Scientist: The target is the LD-carboxypeptidase N-terminal domain: MAATENLKLELISPSDFVSPEPINNAIKALDALGLDYVVEQGKSGEWWYRKWKSGRAECGINDKNFGRVDHKIQWGAMYGTDSQQSFGAYPFAFSEKPFTMISFNGDGGTPGSHQSYIAAAHSVSTTVAPSFRTIDPYSGTYSELHCGIYVVGTYK

The starting minibinder is: SPTVRYRLTDLKTKESREIEVPEDEDVVVFAEKVIGGPVLPFADPARDAILLLDPKGTMRRLEEI

Backbone model:
């Protein structure tokens, strides 16, 4: 019986009888690989999301404009935002606290004039993204604070 | 809506208190209200807890109980 090069899936030849068995064997072999795949994806508000057959789930916001934000509270040689920032609720509840990463993307009003770092807890909620502050070596005001978030965990 | 119980500990003095944070509220924002000032949050690398640094250099730990 001929087979595909990589996954060794059974191939049907032109001389095969009209029989479901070789086709069903190939279908069962594909199913038995246990390949994970996306079962639901889309957007919900600002969030993109994907849910996988395995129970893995991802969501994120590639770039959010938090608007005008001051960096004026001093921590040593650094200046932080006057309040915590938040991306808010996830588009679905995770079954366990997910992993989160938050990125500083820039100041949209004065590109290249500000640099910040993220101060955020690791995930503490199955439903809401952790709040964060940005911290900058220079005191000032961002006209447009831009940050992104990536979240991965399980939904079932 | 139910609350989640946390222990907030000053890491220098070792004094602690228990707080109840609504499940729908950000725990760090709530902790700022309890402390009465701003904090920088960090993940505690050694345990499932949050480190909170105030502008004067006081570090606290917030952990679910």
């Amino acid at each position: 019986m001929a087979a595909t090069e990589n996954l060794k899936l059974e191939l049907i030849s032109p001389s095969d009888f009209v029989s479901p068995e070789p086709i069903n064997n190939a279908i069962k072999a594909l199913d038995a690989l246990g390949l994970d795949y996306v079962v639901e994806q889309g957007k919900s508000g600002e969030w993109w999301y994907r849910k996988w057959k395995s129970g893995r789930a991802e969501c994120g916001i590639n770039d959010k404009n938090f608007g005008r934000v001051d960096h004026k509270i001093q921590w040593g040689a650094m200046y932080g935002t006057d309040s915590q920032q938040s991306f808010g609720a996830y588009p679905f509840a995770f079954s366990e606290k997910p992993f989160t990463m938050i990125s500083f993307n820039g100041d949209g009003g004065t590109p290249g004039s500000h640099q910040s770092y993220i101060a955020a807890a690791h995930s503490v909620s199955t439903t809401v993204a952790p709040s964060f502050r940005t911290i900058d070596p220079y005191s000032g005001t961002y006209s447009e604070l831009h940050c992104g978030i990536y979240v991965v965990g399980t939904y079932k | 809506s139910p609350t989640v119980r946390y222990r907030l500990t000053d890491l220098k003095t070792k004094e602690s208190r228990e707080i109840e944070v609504p499940e729908d509220e950000d725990v760090v924002v709530f902790a700022e209200k309890v402390i009465g000032g701003p904090v920088l949050p960090f993940a505690d690398p050694a345990r499932d807890a949050i480190l909170l640094l105030d502008p004067k250099g006081t570090m606290r730990r917030l952990e679910e109980i």

Colleague: All structures and outcomes here are computed predictions, so real binding may differ.

Scientist: What's the verdict on Ile50 to Trp with Glu64 to Leu?

Colleague: Unfavourable, with much weaker predicted binding. The binder's Ile50 rests against target Ala121 and Val124, and its Glu64 forms a salt bridge with target Lys97. The variant has no reliable placement. Tryptophan may be too bulky, and leucine cannot pair with a charge.

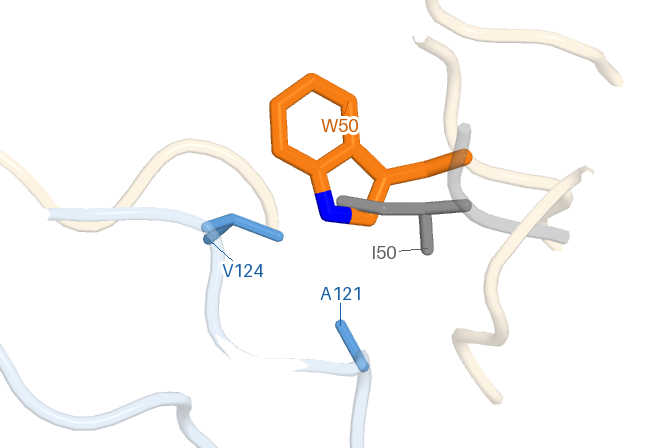
Ile50 to Trp near target Ala121 and Val124, with the old side chain gray, the new one orange and target residues blue. In every panel, a dashed line is a polar contact in that particular model; the discussion ignores those that don't recur across predictions.

Scientist: Is the variant with Glu32 to Asp and Leu40 to Val a stronger binder than the starting design?

Colleague: No, it's predicted to be far weaker, and its position is uncertain. Helix residue Glu32 hydrogen-bonds to target Gln84 and pairs with Arg133. Strand residue Leu40 nestles among target Trp75, Ala119, Arg133 and Ile135. Both replacements are shorter, so either might fail to reach.

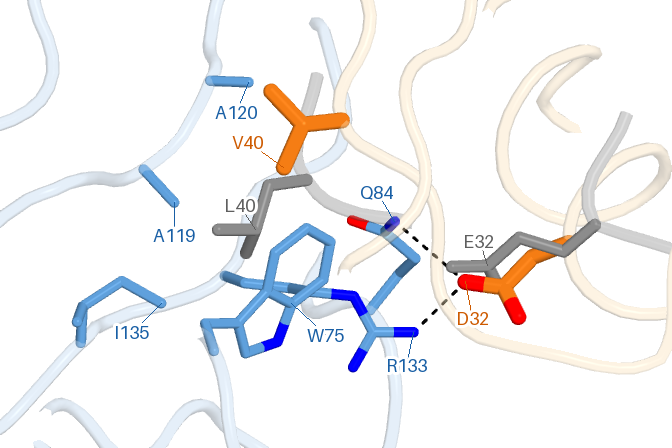
Leu40 to Val and Glu32 to Asp near target Trp75, Gln84, Arg133 and Ile135.

Scientist: Do Pro38 to Tyr and Pro55 to Leu leave affinity intact?

Colleague: No, predicted affinity drops. Both loop prolines lie against target Trp75, and Pro38 also meets Ile73. No dependable complex emerges, but losing their rigid rings could loosen the loops.

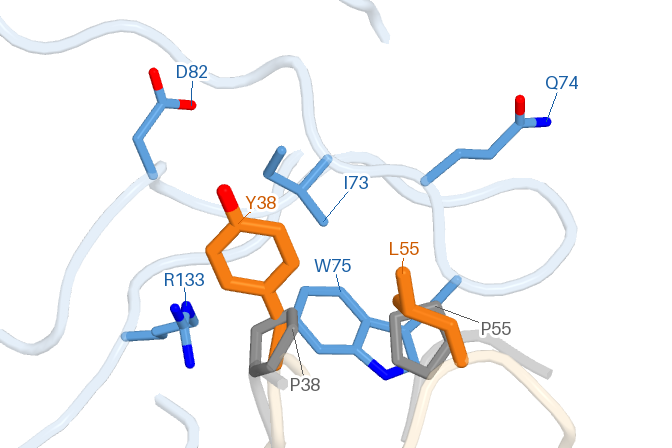
Pro38 to Tyr and Pro55 to Leu near target Ile73 and Trp75.

Scientist: Tell me what Glu32 to Ser with Pro41 to Val does to affinity.

Colleague: It lowers predicted affinity sharply, leaving the binding arrangement unclear. Serine lacks the charge to pair with target Arg133. Pro41 lies along target Ala119 to Ala121, with a backbone hydrogen bond to Ala120 that valine might disturb.

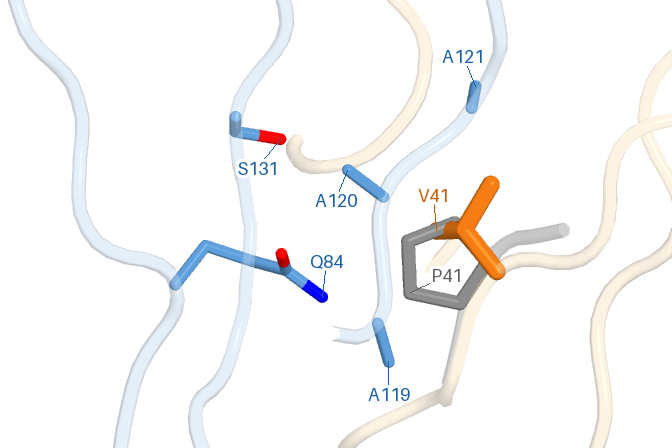
Pro41 to Val, laid onto the earlier design's pose, near target Ala119, Ala120 and Ala121.

Scientist: What's the verdict on Leu40 to His?

Colleague: Unfavourable: modelled binding is much weaker, with no trustworthy placement. This mutation comes alone, so position 40 itself matters. A polar ring probably suits the largely greasy patch around target Trp75, Ala119 and Ile135 poorly.

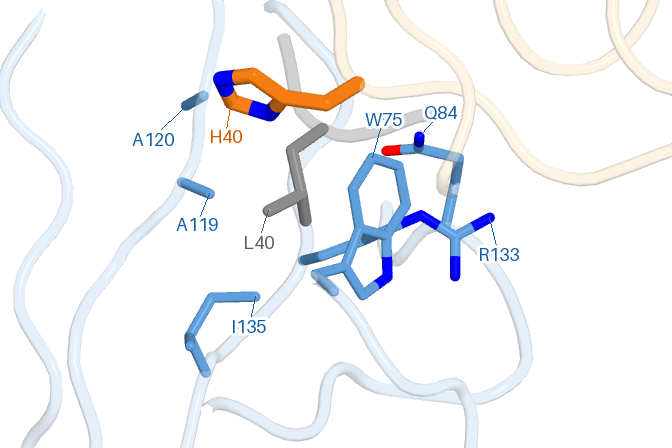
Leu40 to His near target Trp75, Ala119, Arg133 and Ile135.

Scientist: Does Glu23 to Asp with Leu53 to Tyr make a stronger binder?

Colleague: Yes, it's predicted to be stronger, and both mutations carry forward. Loop position 23 has no consistent target contact either way. Tyr53, like leucine, leans on target Trp75 and bonds to it through its backbone. The binder's Asp48 gains a hydrogen bond to target His122. Aromatic contact may help, but neither mutation is isolated.

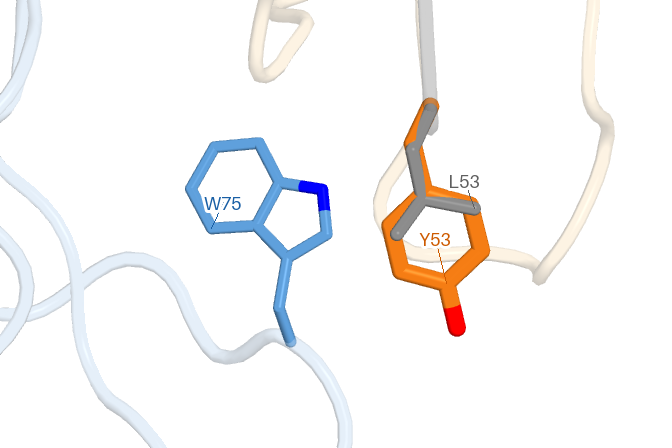
Leu53 to Tyr beside target Trp75.

Scientist: Do Phe42 to Leu and Pro55 to Ala preserve the affinity of that new best design?

Colleague: No, computed affinity drops. Position 42 only grazes target Ala120 and Ala121 with either residue, and Ala55 still meets target Trp75, so the contacts don't explain it.

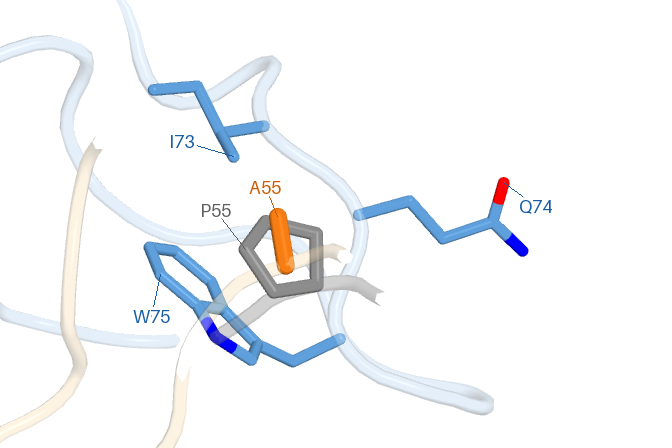
Pro55 to Ala near target Ile73, Gln74 and Trp75.

Scientist: Tell me what Val29 to Asn with Glu32 to Lys does to affinity.

Colleague: It's expected to lower it greatly, and the binder can't be placed reliably. Both original helix residues touch target Gln84. Asparagine makes a nonpolar contact polar, while lysine puts a positive charge where target Arg133 had a negative partner, plausibly repelling it.

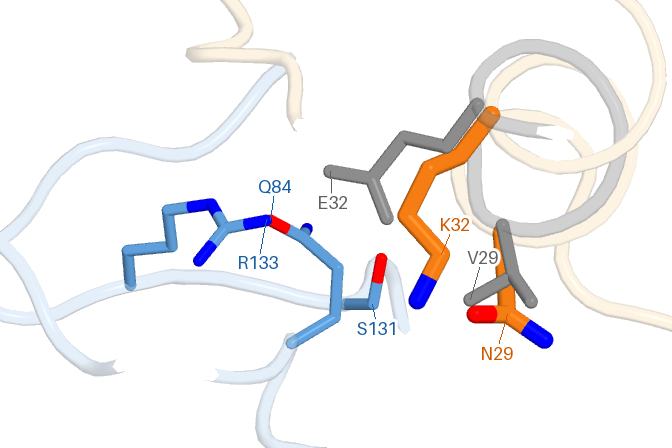
Glu32 to Lys and Val29 to Asn near target Gln84, Ser131 and Arg133.

Scientist: What's the verdict on Val29 to Ala with Ala43 to Ile?

Colleague: Unfavourable, with far weaker predicted binding. Ile43 adds target Ala121 to its His122 contact, and Asp23 gains a backbone bond to target Thr127. However, position 29 and neighbouring Val28 both lose target Gln84. Hydrogen bonds from Pro41 to target Ala120 and from Asp48 to target His122 also vanish, suggesting the binder shifts.

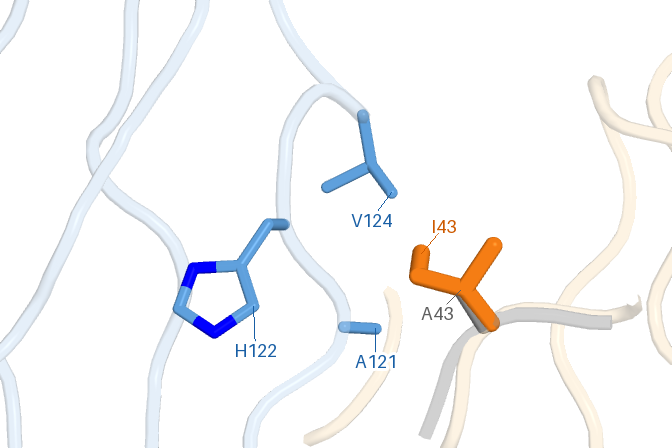
Ala43 to Ile near target Ala121, His122 and Val124.

Scientist: Is the variant with Glu25 to Trp and Asp26 to Ala stronger than the best design so far?

Colleague: Yes, it binds more strongly in the prediction, so both mutations stay. Loop position 25 goes from no lasting contact to brushing target Val128. Ala26 still touches target Ser131 but gives up aspartate's hydrogen bonds, while Asp23 gains a backbone bond to target Thr127. Shedding charge may help this loop settle.

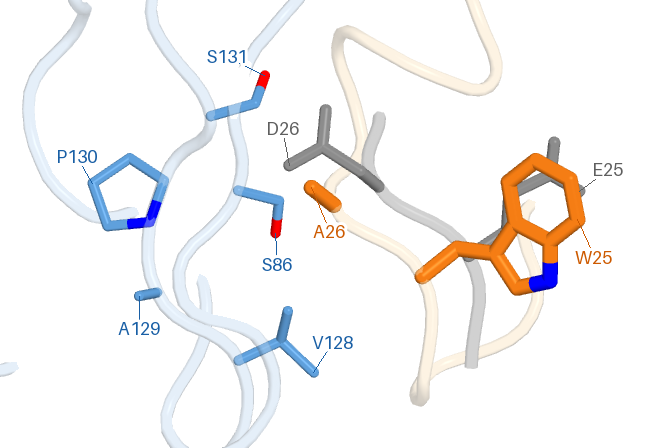
Asp26 to Ala and Glu25 to Trp near target Val128 and Ser131.

Scientist: Do Ile50 to Lys and Asp54 to Asn leave affinity intact?

Colleague: No, predicted affinity falls steeply, with no convincing bound arrangement. Lysine would bring charge to nonpolar target Ala121 and Val124. Asp54 bonds to target Trp75 through its backbone, which asparagine could also do, so I suspect lysine, though that's an inference.

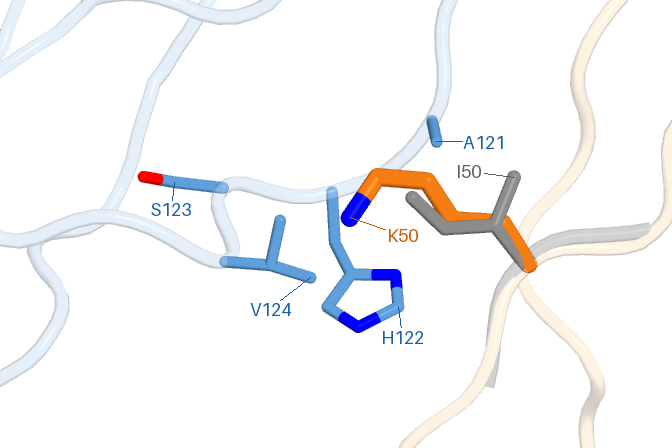
Ile50 to Lys, laid onto the earlier design's pose, near target Ala121 and Val124.

Scientist: Tell me what Asp23 to Asn with Asp24 to Ser does to affinity.

Colleague: It lowers modelled affinity considerably. Position 23 loses its backbone bond to target Thr127 and merely skims Thr127 and Val128. Position 24 stays marginal beside target Val128. The aspartates may help shape this loop.

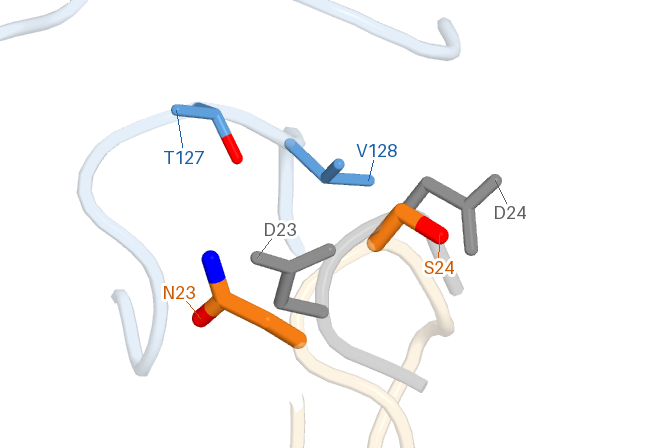
Asp23 to Asn and Asp24 to Ser near target Thr127 and Val128.

Scientist: What's the verdict on Trp25 to Ile with Ala43 to Asn?

Colleague: Neutral. Predicted binding is about the same, so neither is kept. Ile25 brushes target Val128 as tryptophan does. Asn43 adds contact with target Ala121 and a hydrogen bond to the His122 backbone. The mutations may each matter little, or may offset one another.

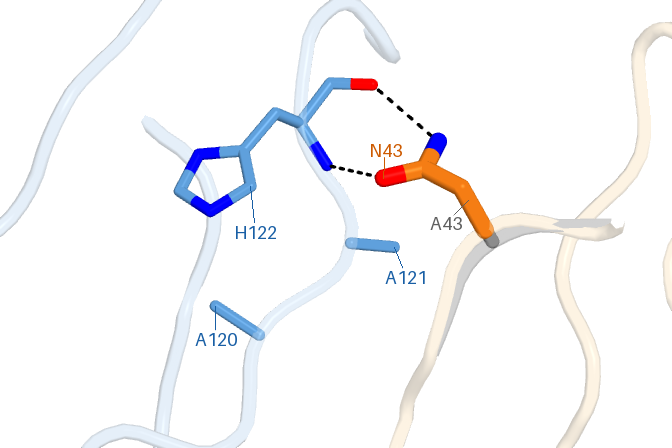
Ala43 to Asn near target Ala120, Ala121 and His122.

Scientist: Does Ala26 to Val with Glu64 to Ile bind more strongly than the best design so far?

Colleague: No, far more weakly, by prediction. Val26 keeps the contact with target Ser131, but Ile64 loses the salt bridge to target Lys97 and hardly reaches it. That lost charge pair is the likelier cause, though valine could contribute.

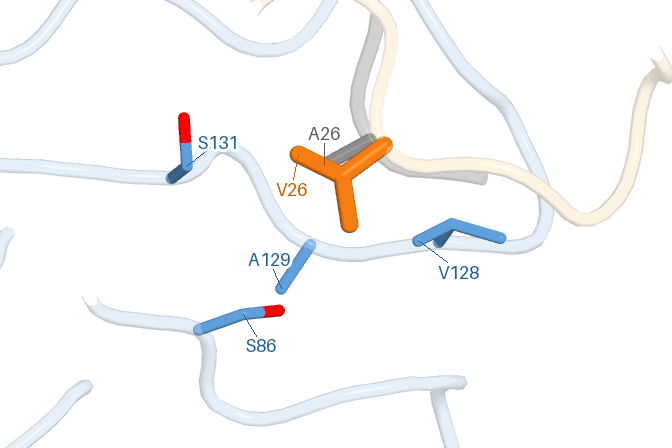
Ala26 to Val near target Ser86, Val128 and Ser131.

Scientist: Do Asp24 to Glu and Asp54 to Arg leave affinity intact?

Colleague: No, expected affinity drops. Position 24 remains peripheral at target Val128. Arg54 loses the backbone bond to target Trp75, and Ala43 slips off target His122. The longer, oppositely charged arginine may displace its strand.

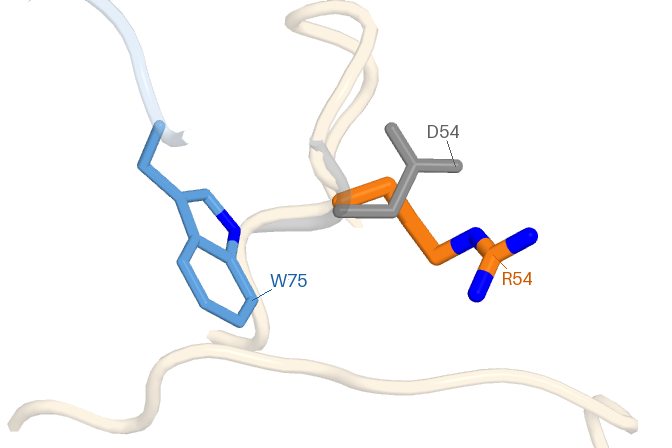
Asp54 to Arg beside target Trp75.

Scientist: Tell me what Ala49 to Val with Tyr53 to Lys does to affinity.

Colleague: It lowers predicted affinity. Position 49 still only grazes target His122, and Lys53 keeps the backbone bond to target Trp75. The binder's Pro41 gains contact with target Ala121 but loses its backbone bond to Ala120, which may be the cost.

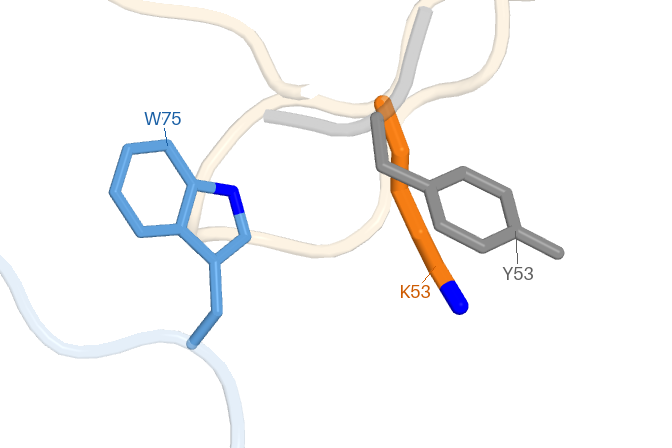
Tyr53 to Lys beside target Trp75.

Scientist: What's the verdict on Ala43 to Ser?

Colleague: Favourable: predicted binding improves, and the mutation is kept. Alanine simply touches target His122, whereas serine also hydrogen-bonds to its backbone and side chain. As the only mutation, it earns the credit, probably by adding a hydroxyl with little bulk.

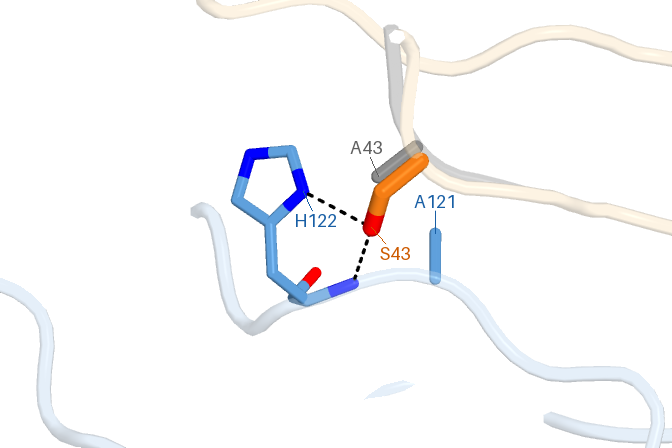
Ala43 to Ser near target Ala121 and His122.

Scientist: Which design is best overall?

Colleague: That candidate, which combines Glu23 to Asp, Glu25 to Trp, Asp26 to Ala, Ala43 to Ser and Leu53 to Tyr. It has a confidently modelled interface and far stronger predicted binding than the start: SPTVRYRLTDLKTKESREIEVPDDWAVVVFAEKVIGGPVLPFSDPARDAILLYDPKGTMRRLEEI

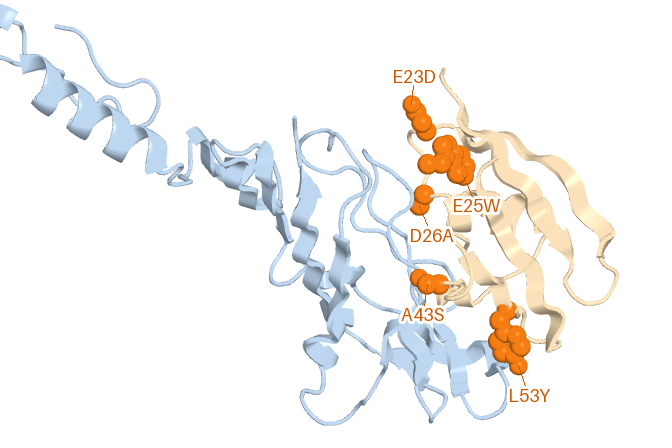
The whole final complex, with the target pale blue, the binder pale orange and side chains that differ from the start as orange spheres.

Scientist: So what does this target want from a binder?

Colleague: The predictions favour a nonpolar centre: binder Leu40 among target Trp75, Ala119 and Ile135, Ile50 against target Ala121 and Val124, and valines 28 and 29 beside target Gln84. Prolines 38 and 55 and Tyr53 surround target Trp75, while Pro41 holds a backbone bond to target Ala120.

They also favour glutamates at binder positions 32 and 64, facing target Arg133 and Lys97, and a small hydrogen-bonding serine at 43 beside target His122. Asp48 engages both of those latter target residues, Lys97 and His122. The loop near target Thr127 and Ser131 does best with Asp23, Asp24, a hydrophobic residue at 25 and alanine at 26.

They argue against histidine at 40 and, more tentatively because those mutations come in pairs, against bulk or charge at 50, replacing the interface prolines, breaking the salt bridges or disturbing the backbone hydrogen bonds.